Designing a nanobody against tRNA-specific adenosine deaminase 2

The target was tRNA-specific adenosine deaminase 2 from Pancrustacea.

Target sequence: MDWSIYMNKSLNLAKEALKAGEVPVGCIFVDNDGNILASGRNTVNETKNATRHAEINCIDIIIEDGLLEKLSTITVVVTVEPCIMCAAMLTNIGCTKIIYGCANDRFGGCGTVLMVPGLEKLKVQGDFYGNQSMDLLKQFYKGQNPNAPKNKVKRKAIKL

Starting nanobody, numbered sequentially along the chain: QVQLVESGGGLVQSGDSLRLSCTASGRIFRDSNFGWYRQAPGKRRELVADISRLESTAYADSVKGRFTISRDNTKDTVYLQMNSLKPEDTAVYYCNAREYYGRPNYWGKGTQVTVSS

This is the structural model for those sequences.
Amino acid sequence: MDWSIYMNKSLNLAKEALKAGEVPVGCIFVDNDGNILASGRNTVNETKNATRHAEINCIDIIIEDGLLEKLSTITVVVTVEPCIMCAAMLTNIGCTKIIYGCANDRFGGCGTVLMVPGLEKLKVQGDFYGNQSMDLLKQFYKGQNPNAPKNKVKRKAIKL
Amino acid sequence: QVQLVESGGGLVQSGDSLRLSCTASGRIFRDSNFGWYRQAPGKRRELVADISRLESTAYADSVKGRFTISRDNTKDTVYLQMNSLKPEDTAVYYCNAREYYGRPNYWGKGTQVTVSS
């Protein structure tokens, strides 16, 4: 299966997150037939909820749509390595594969900081369009947060 | 209910162009993301082009630079302009609509594209 179109769509979602003042992370859930079952972006700042990563928002869509039985067939295509929380959740829902863009140096749960228990049973591919993903993160952390006061822009540590 | 009707398929020679159309009925067009999938005989269905409700586009590597997806919200129609067609582009092309972040998919019945060498 050609995963490039799904990663490009996830990158477009990450760009939307950047414009909305969010950490630029986008995510697509894809079934074994190539159908898009969920797509989402980071919404931590707009919801004021630290758990609202792109992956978690995709899981919520699956639950709301009544697609729980399909969780075991999902490949996750996400622009940044899932954090420890998201990696644990993805392992627990039983997805078959994780494809991610750039590593998450601060909180990566797929091997960068640690490998969450059970992840070894999944196929994990990193560094897929990693430069494009990293460029978006750099744009966000140059202290240009659209939700911040204009005269108070500060460089922030990378968070996901 | 949402109905998607594809048109514009046909038999063409290698190097030719075709323009596929997908017209949506019902009230969901403006809030939907659309994709063009194709399925060749004996192969899995694959997503080749996608356009969001905000007109952000994505393409499979196999068609990038040759295919262009676009939408006309005044006609409730999504287009796939296919240039420099190759025999490997031969497939049934399906229009797909998703109302919000991949909520229930709607599918057209497909239109045949055949590219002879």
């Amino acid at each position: 299966m050609d995963w490039s179109i799904y990663m490009n769509k996830s990158l477009n979602l990450a760009k939307e997150a950047l414009k909305a003042g969010e950490v630029p992370v986008g995510c697509i859930f894809v079934d074994n037939d190539g159908n898009i079952l969920a797509s989402g972006r980071n919404t931590v700042n707009e919801t004021k909820n630290a758990t609202r990563h792109a992956e978690i928002n995709c899981i919520d869509i699956i639950i709301e749509d009544g697609l729980l039985e399909k969780l075991s067939t999902i490949t996750v295509v996400v622009t940044v390595e899932p954090c420890i929380m998201c990696a644990a959740m993805l392992t627990n829902i039983g997805c078959t594969k994780i494809i991610y863009g750039c590593a998450n140096d601060r909180f990566g749960g797929c091997g960068t900081v640690l490998m969450v228990p059970g992840l070894e049973k999944l196929k994990v591919q990193g560094d897929f369009y990693g430069n494009q993903s990293m460029d978006l993160l750099k744009q966000f952390y140059k202290g240009q947060n659209p939700n911040a006061p204009k005269n108070k822009v500060k460089r922030k540590a990378i968070k996901l | 209910q949402v109905q998607l009707v594809e048109s514009g398929g046909g038999l063409v020679q290698s190097g030719d162009s075709l323009r596929l159309s997908c017209t949506a009925s019902g009230r969901i067009f403006r809030d939907s993301n659309f994709g063009w999938y194709r399925q060749a005989p004996g192969k899995r269905r694959e997503l080749v082009a996608d356009i969001s409700r905000l007109e952000s586009t994505a393409y499979a590597d196999s068609v990038k630079g040759r295919f262009t997806i676009s939408r006309d919200n005044t006609k409730d129609t999504v287009y796939l302009q296919m240039n420099s067609l190759k025999p490997e582009d031969t497939a049934v092309y399906y229009c797909n609509a998703r109302e919000y972040y991949g909520r229930p998919n709607y599918w057209g019945k497909g239109t045949q594209v055949t590219v002879s060498s």

Nothing was measured in the laboratory; all structures and effects on binding were computed.

Round 1 made the edits Asp50Glu and Tyr59Val, both in the binder's CDR2. Relative to the starting design, which was the first template, the pair seemed in the prediction to strongly disfavor complex formation. Asp50 had rested against Lys9 on a target helix and formed a salt bridge with it, while Tyr59 only grazed the target's Ile5 and Asn8. Glutamate keeps the charge but reaches one carbon farther, which may have spoiled a closely fitted ion pair. The variant could not be placed reliably on the target, however, and the loss of the Tyr59 ring may also have mattered.

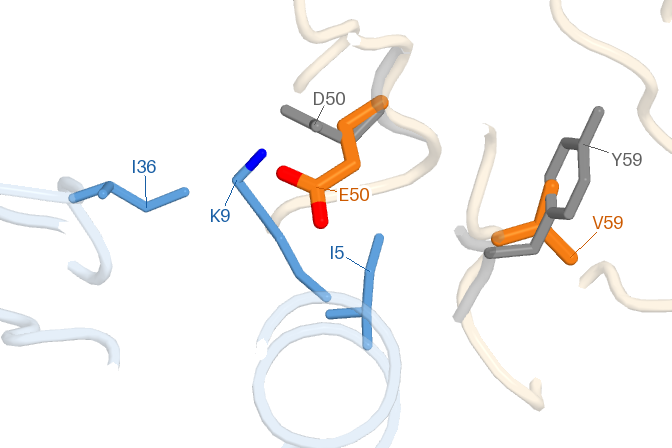
Asp50Glu and Tyr59Val overlaid on the template's pose near target Ile5, Lys9 and Ile36, with old side chains in gray, new ones in orange and target residues in blue. These views use one predicted model apiece and draw its polar contacts as dashes; the discussion ignores those that don't recur across predictions.

Round 2 combined Asp50Tyr with Tyr101Ser in CDR3. The prediction made this a heavy loser for binding, with no dependable pose. Tyrosine at position 50 removed the charge that had paired with target Lys9. Tyr101 had made a backbone-to-backbone hydrogen bond with Ser39 on a target strand and lain against Ser39, Gly40 and Ile61. Serine can offer the same backbone but little of that surface, so either edit could have been costly.

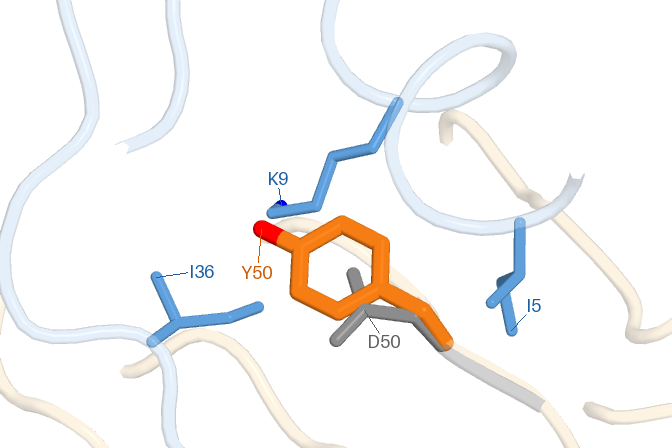
Asp50Tyr overlaid on the template's pose, with target Ile5, Lys9 and Ile36.

Round 3 introduced Thr57Ile in CDR2 and Gly102Phe in CDR3. The variant was expected to fall short of the template in binding. Thr57 had hydrogen-bonded through its backbone to target Asn12, and Gly102 lay lightly along target residues Ile36 to Ser39 and near Asp65. A phenyl ring might have crowded that stretch, but the modelled complex was too uncertain to show what either new side chain did.

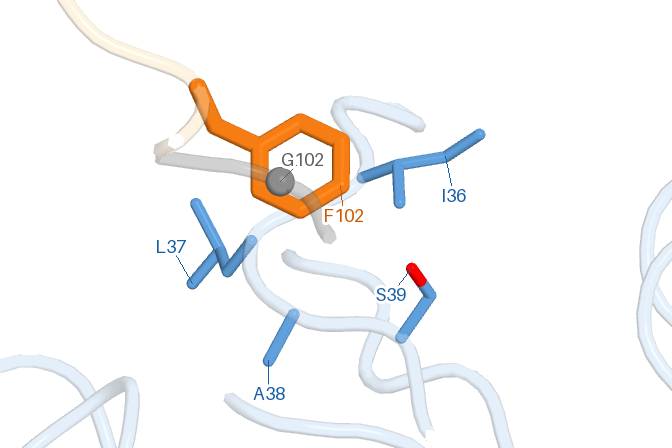
Gly102Phe beside target Ile36, Leu37, Ala38 and Ser39.

Round 4 tried Asp50Pro and Tyr101Arg. Modeling suggested that the binder lost much of its affinity, and it found no convincing placement. Proline cannot form the salt bridge to target Lys9 and also constrains the backbone. Arginine put a flexible, charged chain where a flat ring had covered target Gly40 and Ile61. Every replacement of Asp50 so far had fared badly, though always alongside another edit.

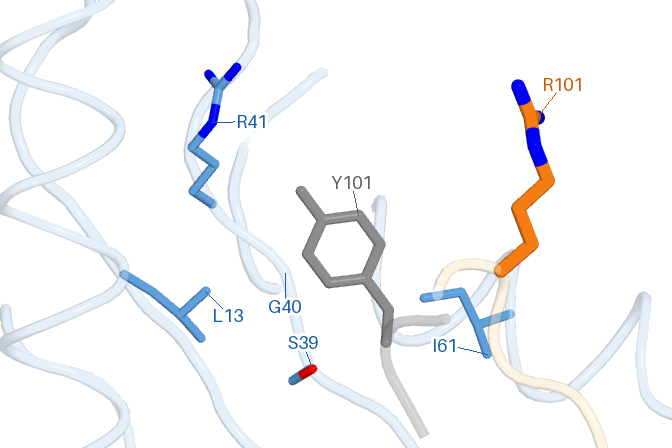
Tyr101Arg overlaid on the template's pose, with target Leu13, Ser39, Gly40, Arg41 and Ile61.

Round 5 took up Ala58Phe in CDR2 and Arg103Phe in CDR3. Relative to the template, predicted affinity was sharply lowered. Ala58 had fitted its methyl group against target Asn8 and Lys9, where there may have been no room for a ring. Arg103 had formed salt bridges with target Glu64 and Asp65, which phenylalanine cannot do. With no trustworthy pose, the two possible costs could not be separated.

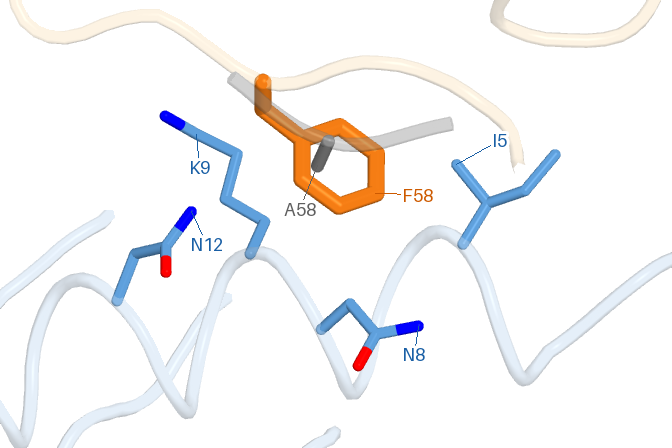
Ala58Phe beside target Ile5, Asn8, Lys9 and Asn12.

Round 6 made two edits in CDR3, Tyr100Arg and Arg103Gln. The computed outcome for binding was an improvement. Tyr100 had made no consistent contact, and Arg100 only brushed target Ser39. Gln103 gave up the salt bridges but lay against target Asp65 and Leu67. Elsewhere, the binder's framework Asp61 gained a backbone hydrogen bond to target Ser4 and a hydrogen bond to target Tyr129, so the binder may have settled a little differently. The salt bridges of Arg103 were evidently dispensable here, which cast more suspicion on Ala58Phe in the previous round. This variant became the template.

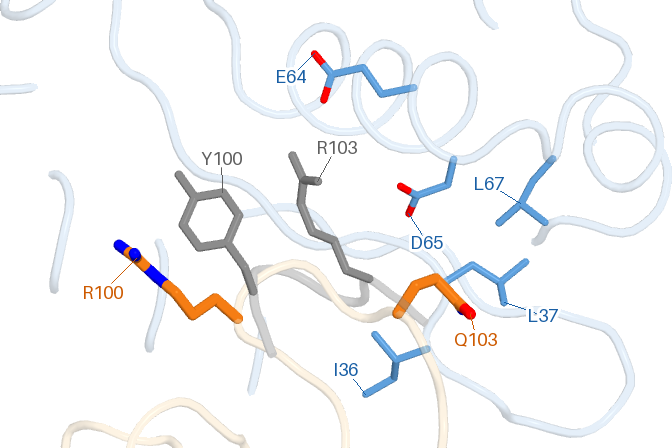
Arg103Gln and Tyr100Arg, with target Ile36, Leu37, Glu64, Asp65 and Leu67.

Round 7 brought Arg53Ile and Leu54Tyr into CDR2. Relative to the template, the modelled edits seemed to favor complex formation. Position 53 had no stable contact before or after, and Tyr54 leaned on target Glu16 just as Leu54 had. The broader ring may have covered the glutamate better, but the contacts did not really explain the gain. Both edits were carried forward.

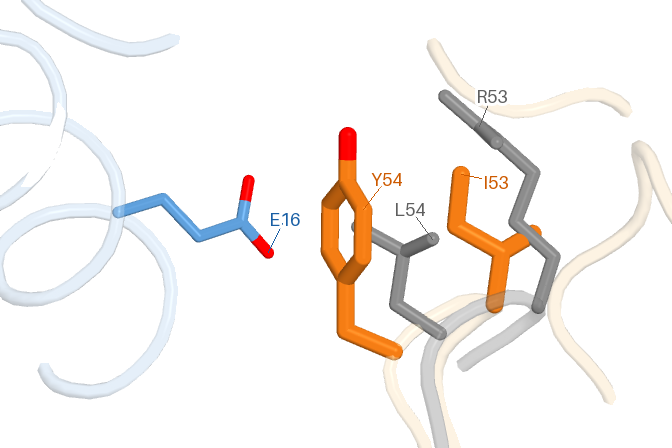
Leu54Tyr and Arg53Ile, with target Glu16.

Round 8 paired Ser56Leu in CDR2 with Tyr101Arg. This counted as a severe loser for predicted binding, and no reliable complex emerged. Ser56 had sat against target Asn12, and leucine brought a branched, nonpolar group to that polar spot. Tyr101 had still been holding the target's Ser39 backbone and touching Ile61. Arginine there had now accompanied a large loss with a different partner edit, making it the likelier cause.

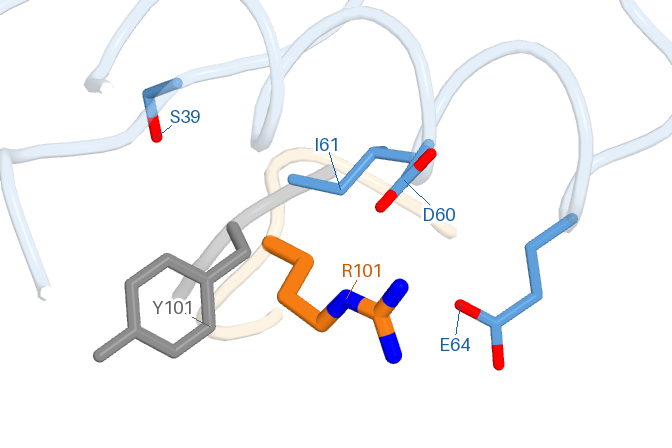
Tyr101Arg overlaid on the template's pose, with target Ser39, Asp60, Ile61 and Glu64.

Round 9 combined Ala58Ile with Tyr101Arg. The variant was expected to fall far short of the template in binding, and its position on the target was unresolved. Isoleucine added bulk where Ala58 met target Asn8, while arginine again removed the ring beside target Ile61. Because Tyr101Arg was already suspect, this round said little about position 58 itself.

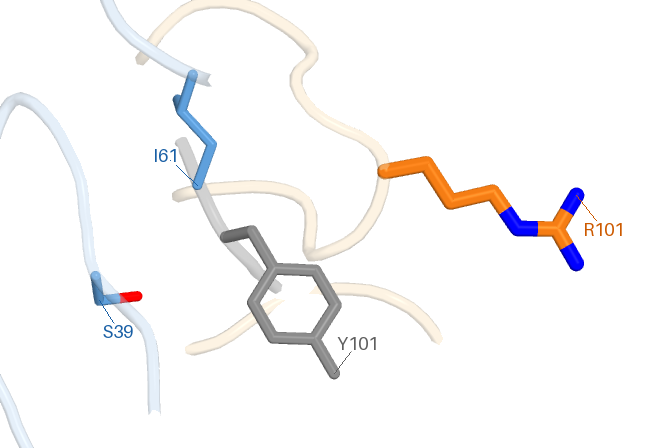
Tyr101Arg overlaid on the template's pose, with target Ser39 and Ile61.

Round 10 introduced Asn33Asp in CDR1 and Ser56Gly. Modeling suggested that the binder gained affinity. Asn33 had lacked a lasting contact, whereas the binder's new Asp33 formed a salt bridge with target Lys9, the partner of Asp50. Aspartate is nearly the same shape as asparagine, so it added charge without demanding room. Gly56 kept only a faint contact with target Asn12. The new ion pair was the more obvious explanation, although it was not tested alone. Both edits entered the template.

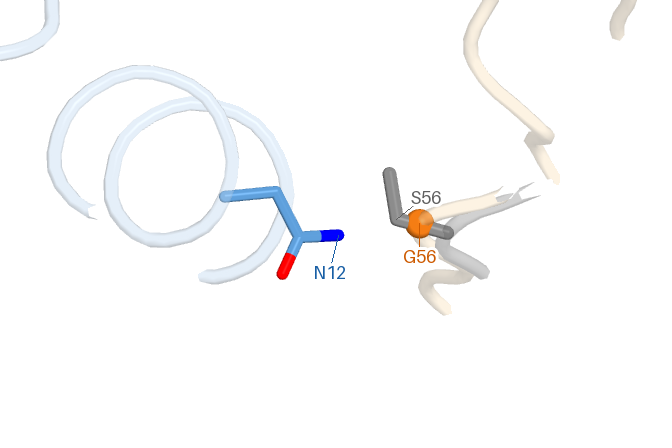
Ser56Gly beside target Asn12.

Round 11 took up Tyr54Lys and Gly102Thr. Predicted affinity was neither appreciably raised nor lowered. Lys54 lay against target Glu16 as the tyrosine had, without forming a salt bridge. Thr102 lost the glycine's light contacts with target Ile36 to Ser39 and just reached Asp65. Meanwhile the binder's Ala58 came against target Ile5, and the backbone of its Gln103 hydrogen-bonded to target Asp65. These shifts may have offset one another, and the template was kept.

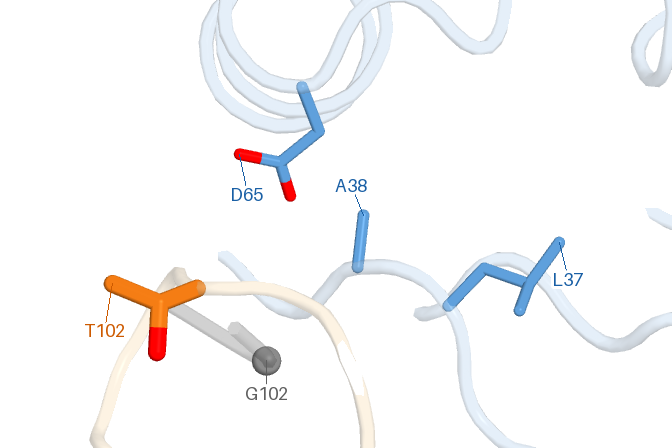
Gly102Thr, with target Leu37, Ala38 and Asp65.

Round 12 made the edits Tyr54Arg and, in CDR3, Asn105Leu. The computed outcome for binding was essentially no change. Arg54 stayed against target Glu16 and added a salt bridge to it. Leu105 lost the hydrogen bond from Asn105 to the backbone of target Ile36 and only skimmed Ile36 and Leu37. A gain may have cancelled a loss, or both may have been small, since an ion pair exposed to water often contributes little. Neither edit was retained.

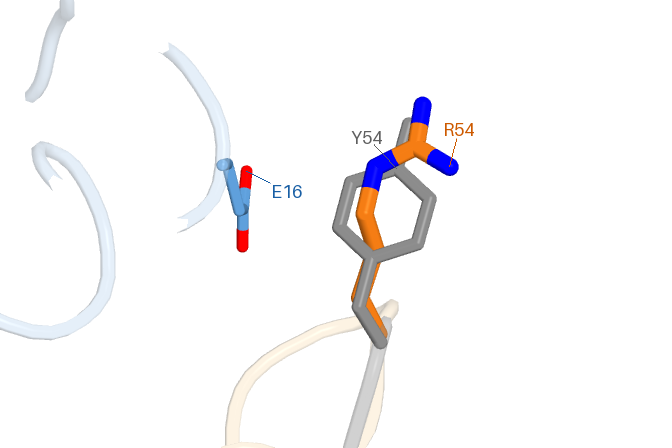
Tyr54Arg beside target Glu16.

Round 13 tried Ala58Gly and Tyr59Ile. Relative to the template, the modelled pair seemed to disfavor complex formation. Gly58 lost the alanine's contact with target Asn8 and merely grazed Ile5. Tyr59 had lightly touched target Ser4 and Ile5, and Ile59 kept only the latter. Both edits thinned the contact with this helix. Taken with the phenylalanine and isoleucine variants, this suggested that alanine was a good size for position 58, although none of those edits was made alone.

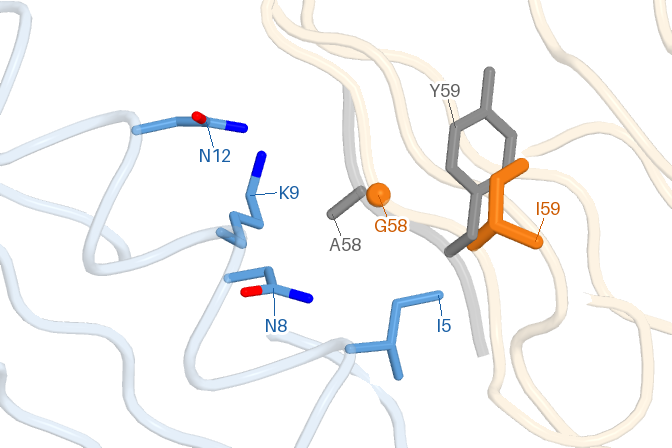
Ala58Gly and Tyr59Ile, with target Ile5, Asn8, Lys9 and Asn12.

Round 14 combined Gly56Gln with Tyr101Trp. The prediction rated this neutral for binding. Gln56 went beyond the glycine's slight touch, resting on target Asn12 and hydrogen-bonding to its backbone. Trp101 preserved the backbone bond to target Ser39 and spread over Ser39, Gly40 and Ile61, while the backbone of the binder's Gln103 bonded to target Asp65. The added contacts brought no evident benefit, so the template stood. Still, tryptophan was tolerated where serine and arginine had accompanied large losses, suggesting that position 101 suited an aromatic ring.

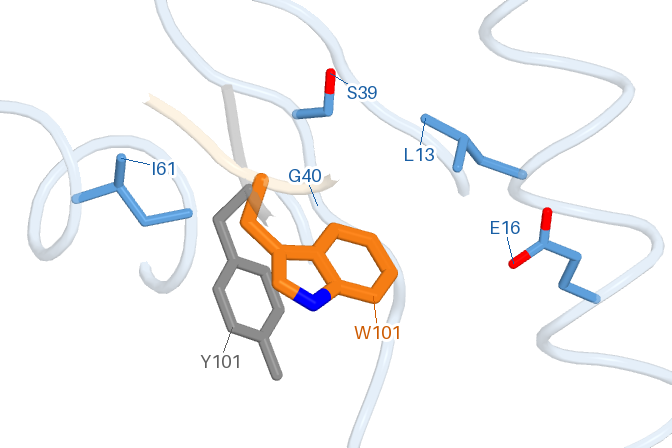
Tyr101Trp, with target Leu13, Glu16, Ser39, Gly40 and Ile61.

Round 15 placed Ser52Lys and Thr57Tyr in CDR2. The variant was expected to bind far less well than the template, and it had no credible pose. Ser52 had been in slight contact with target Glu16, and the backbone of Thr57 had bonded to target Asn12. Lysine might have paired with Glu16, but it also brought length and positive charge toward the helix bearing Lys9. The tyrosine could equally have pushed the loop away from Asn12.

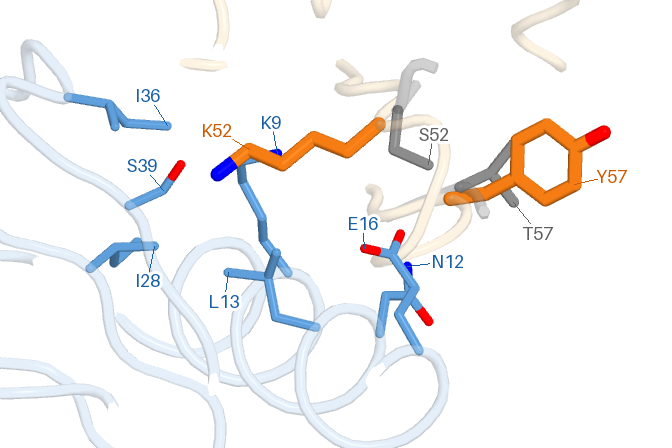
Ser52Lys and Thr57Tyr overlaid on the template's pose, with target residues including Lys9, Asn12, Leu13 and Glu16.

Round 16 introduced Ser52Thr and, in CDR3, Arg98Phe. Modeling suggested that the binder gained affinity. Arg98 had touched target Ile36 but held its positive charge close to target Lys9. Phe98 removed that repulsion and lay across Ile36, Leu37, Ala38 and Ser39, a largely nonpolar stretch well suited to a ring. Thr52 lightly touched target Lys9 and Asn12 as well as Glu16, and the binder's Gln103 no longer rested on target Asp65. The phenylalanine offered the clearer rationale, though the credit belonged to the pair. This variant became the template.

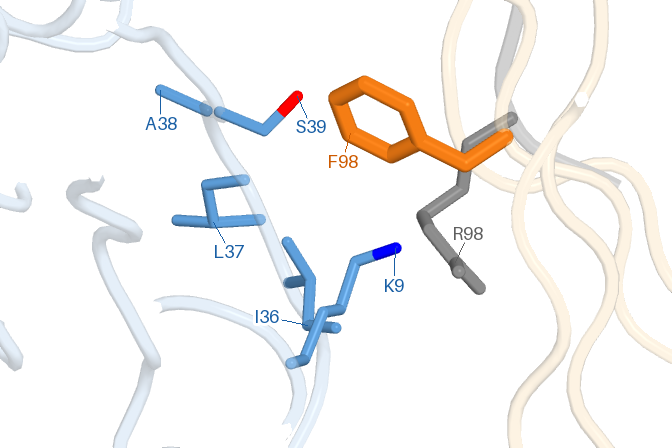
Arg98Phe, with target Lys9, Ile36, Leu37, Ala38 and Ser39.

Round 17 took up Thr52Lys and Asn105Tyr. Predicted affinity was greatly lowered, and the binder could not be positioned with confidence. Lysine replaced a small residue lying close to target Lys9, Asn12 and Glu16, and tyrosine removed the amide that had bonded to the backbone of target Ile36. That bond had been lost without net harm in round 12, whereas lysine at position 52 had already accompanied a large loss. The lysine was therefore the stronger suspect, though the bulk of Tyr105 could not be excluded.

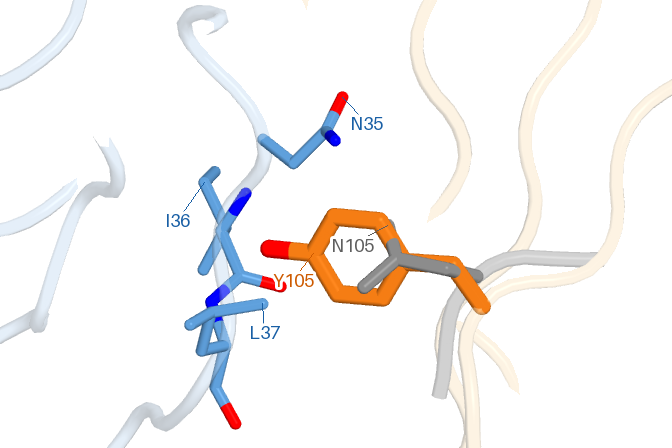
Asn105Tyr overlaid on the template's pose, with target Asn35, Ile36 and Leu37.

The best design overall came from round 16 and carried Asn33Asp, Ser52Thr, Arg53Ile, Leu54Tyr, Ser56Gly, Arg98Phe, Tyr100Arg and Arg103Gln. It was predicted to bind far better than the starting nanobody, with a confidently modelled interface in which its Arg100 formed a salt bridge with target Glu16.

Final sequence: QVQLVESGGGLVQSGDSLRLSCTASGRIFRDSDFGWYRQAPGKRRELVADITIYEGTAYADSVKGRFTISRDNTKDTVYLQMNSLKPEDTAVYYCNAFERYGQPNYWGKGTQVTVSS

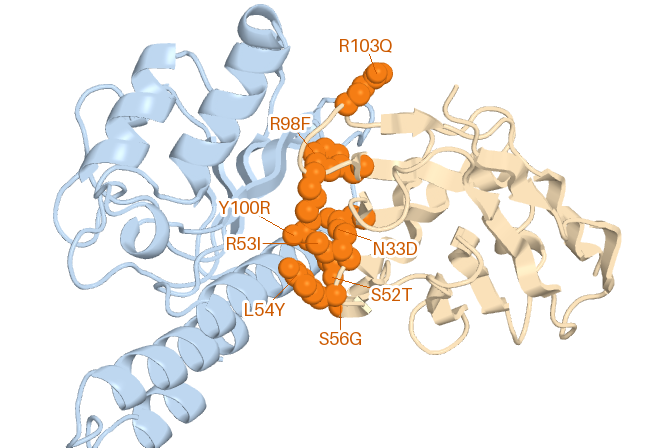
The whole final complex, with the target in pale blue, the binder in pale orange and the side chains that differ from the start as orange spheres.

Taken together, the predictions favored a binder that met target Lys9 with short acidic side chains at positions 33 and 50, and covered target Ile36 to Ser39 with an uncharged ring at position 98. Along the target helix they favored small residues at 52 and 58, with Thr57 holding Asn12 through its backbone. Target Glu16 was met by Arg100 and by position 54, which accepted tyrosine, lysine or arginine. The binder's Asn105 bonded to the backbone of target Ile36, though it appeared replaceable by leucine. The unedited framework supplied the rest, with Leu47 against target Ile5 and Tyr6, and Tyr37, Arg44 and Asp61 hydrogen-bonding to target Gly34, Asn32, and Asp2 and Ser4, respectively. An aromatic residue was also favored at 101, although Tyr101 was not among the main contacts of the final model.

The predictions argued against replacing Asp50, putting positive charge near target Lys9 from positions 52 or 98, enlarging positions 57 or 58, trimming positions 58 and 59 together, and placing serine or arginine at 101. Since every round changed two residues, these preferences remained inferences from pairs of edits.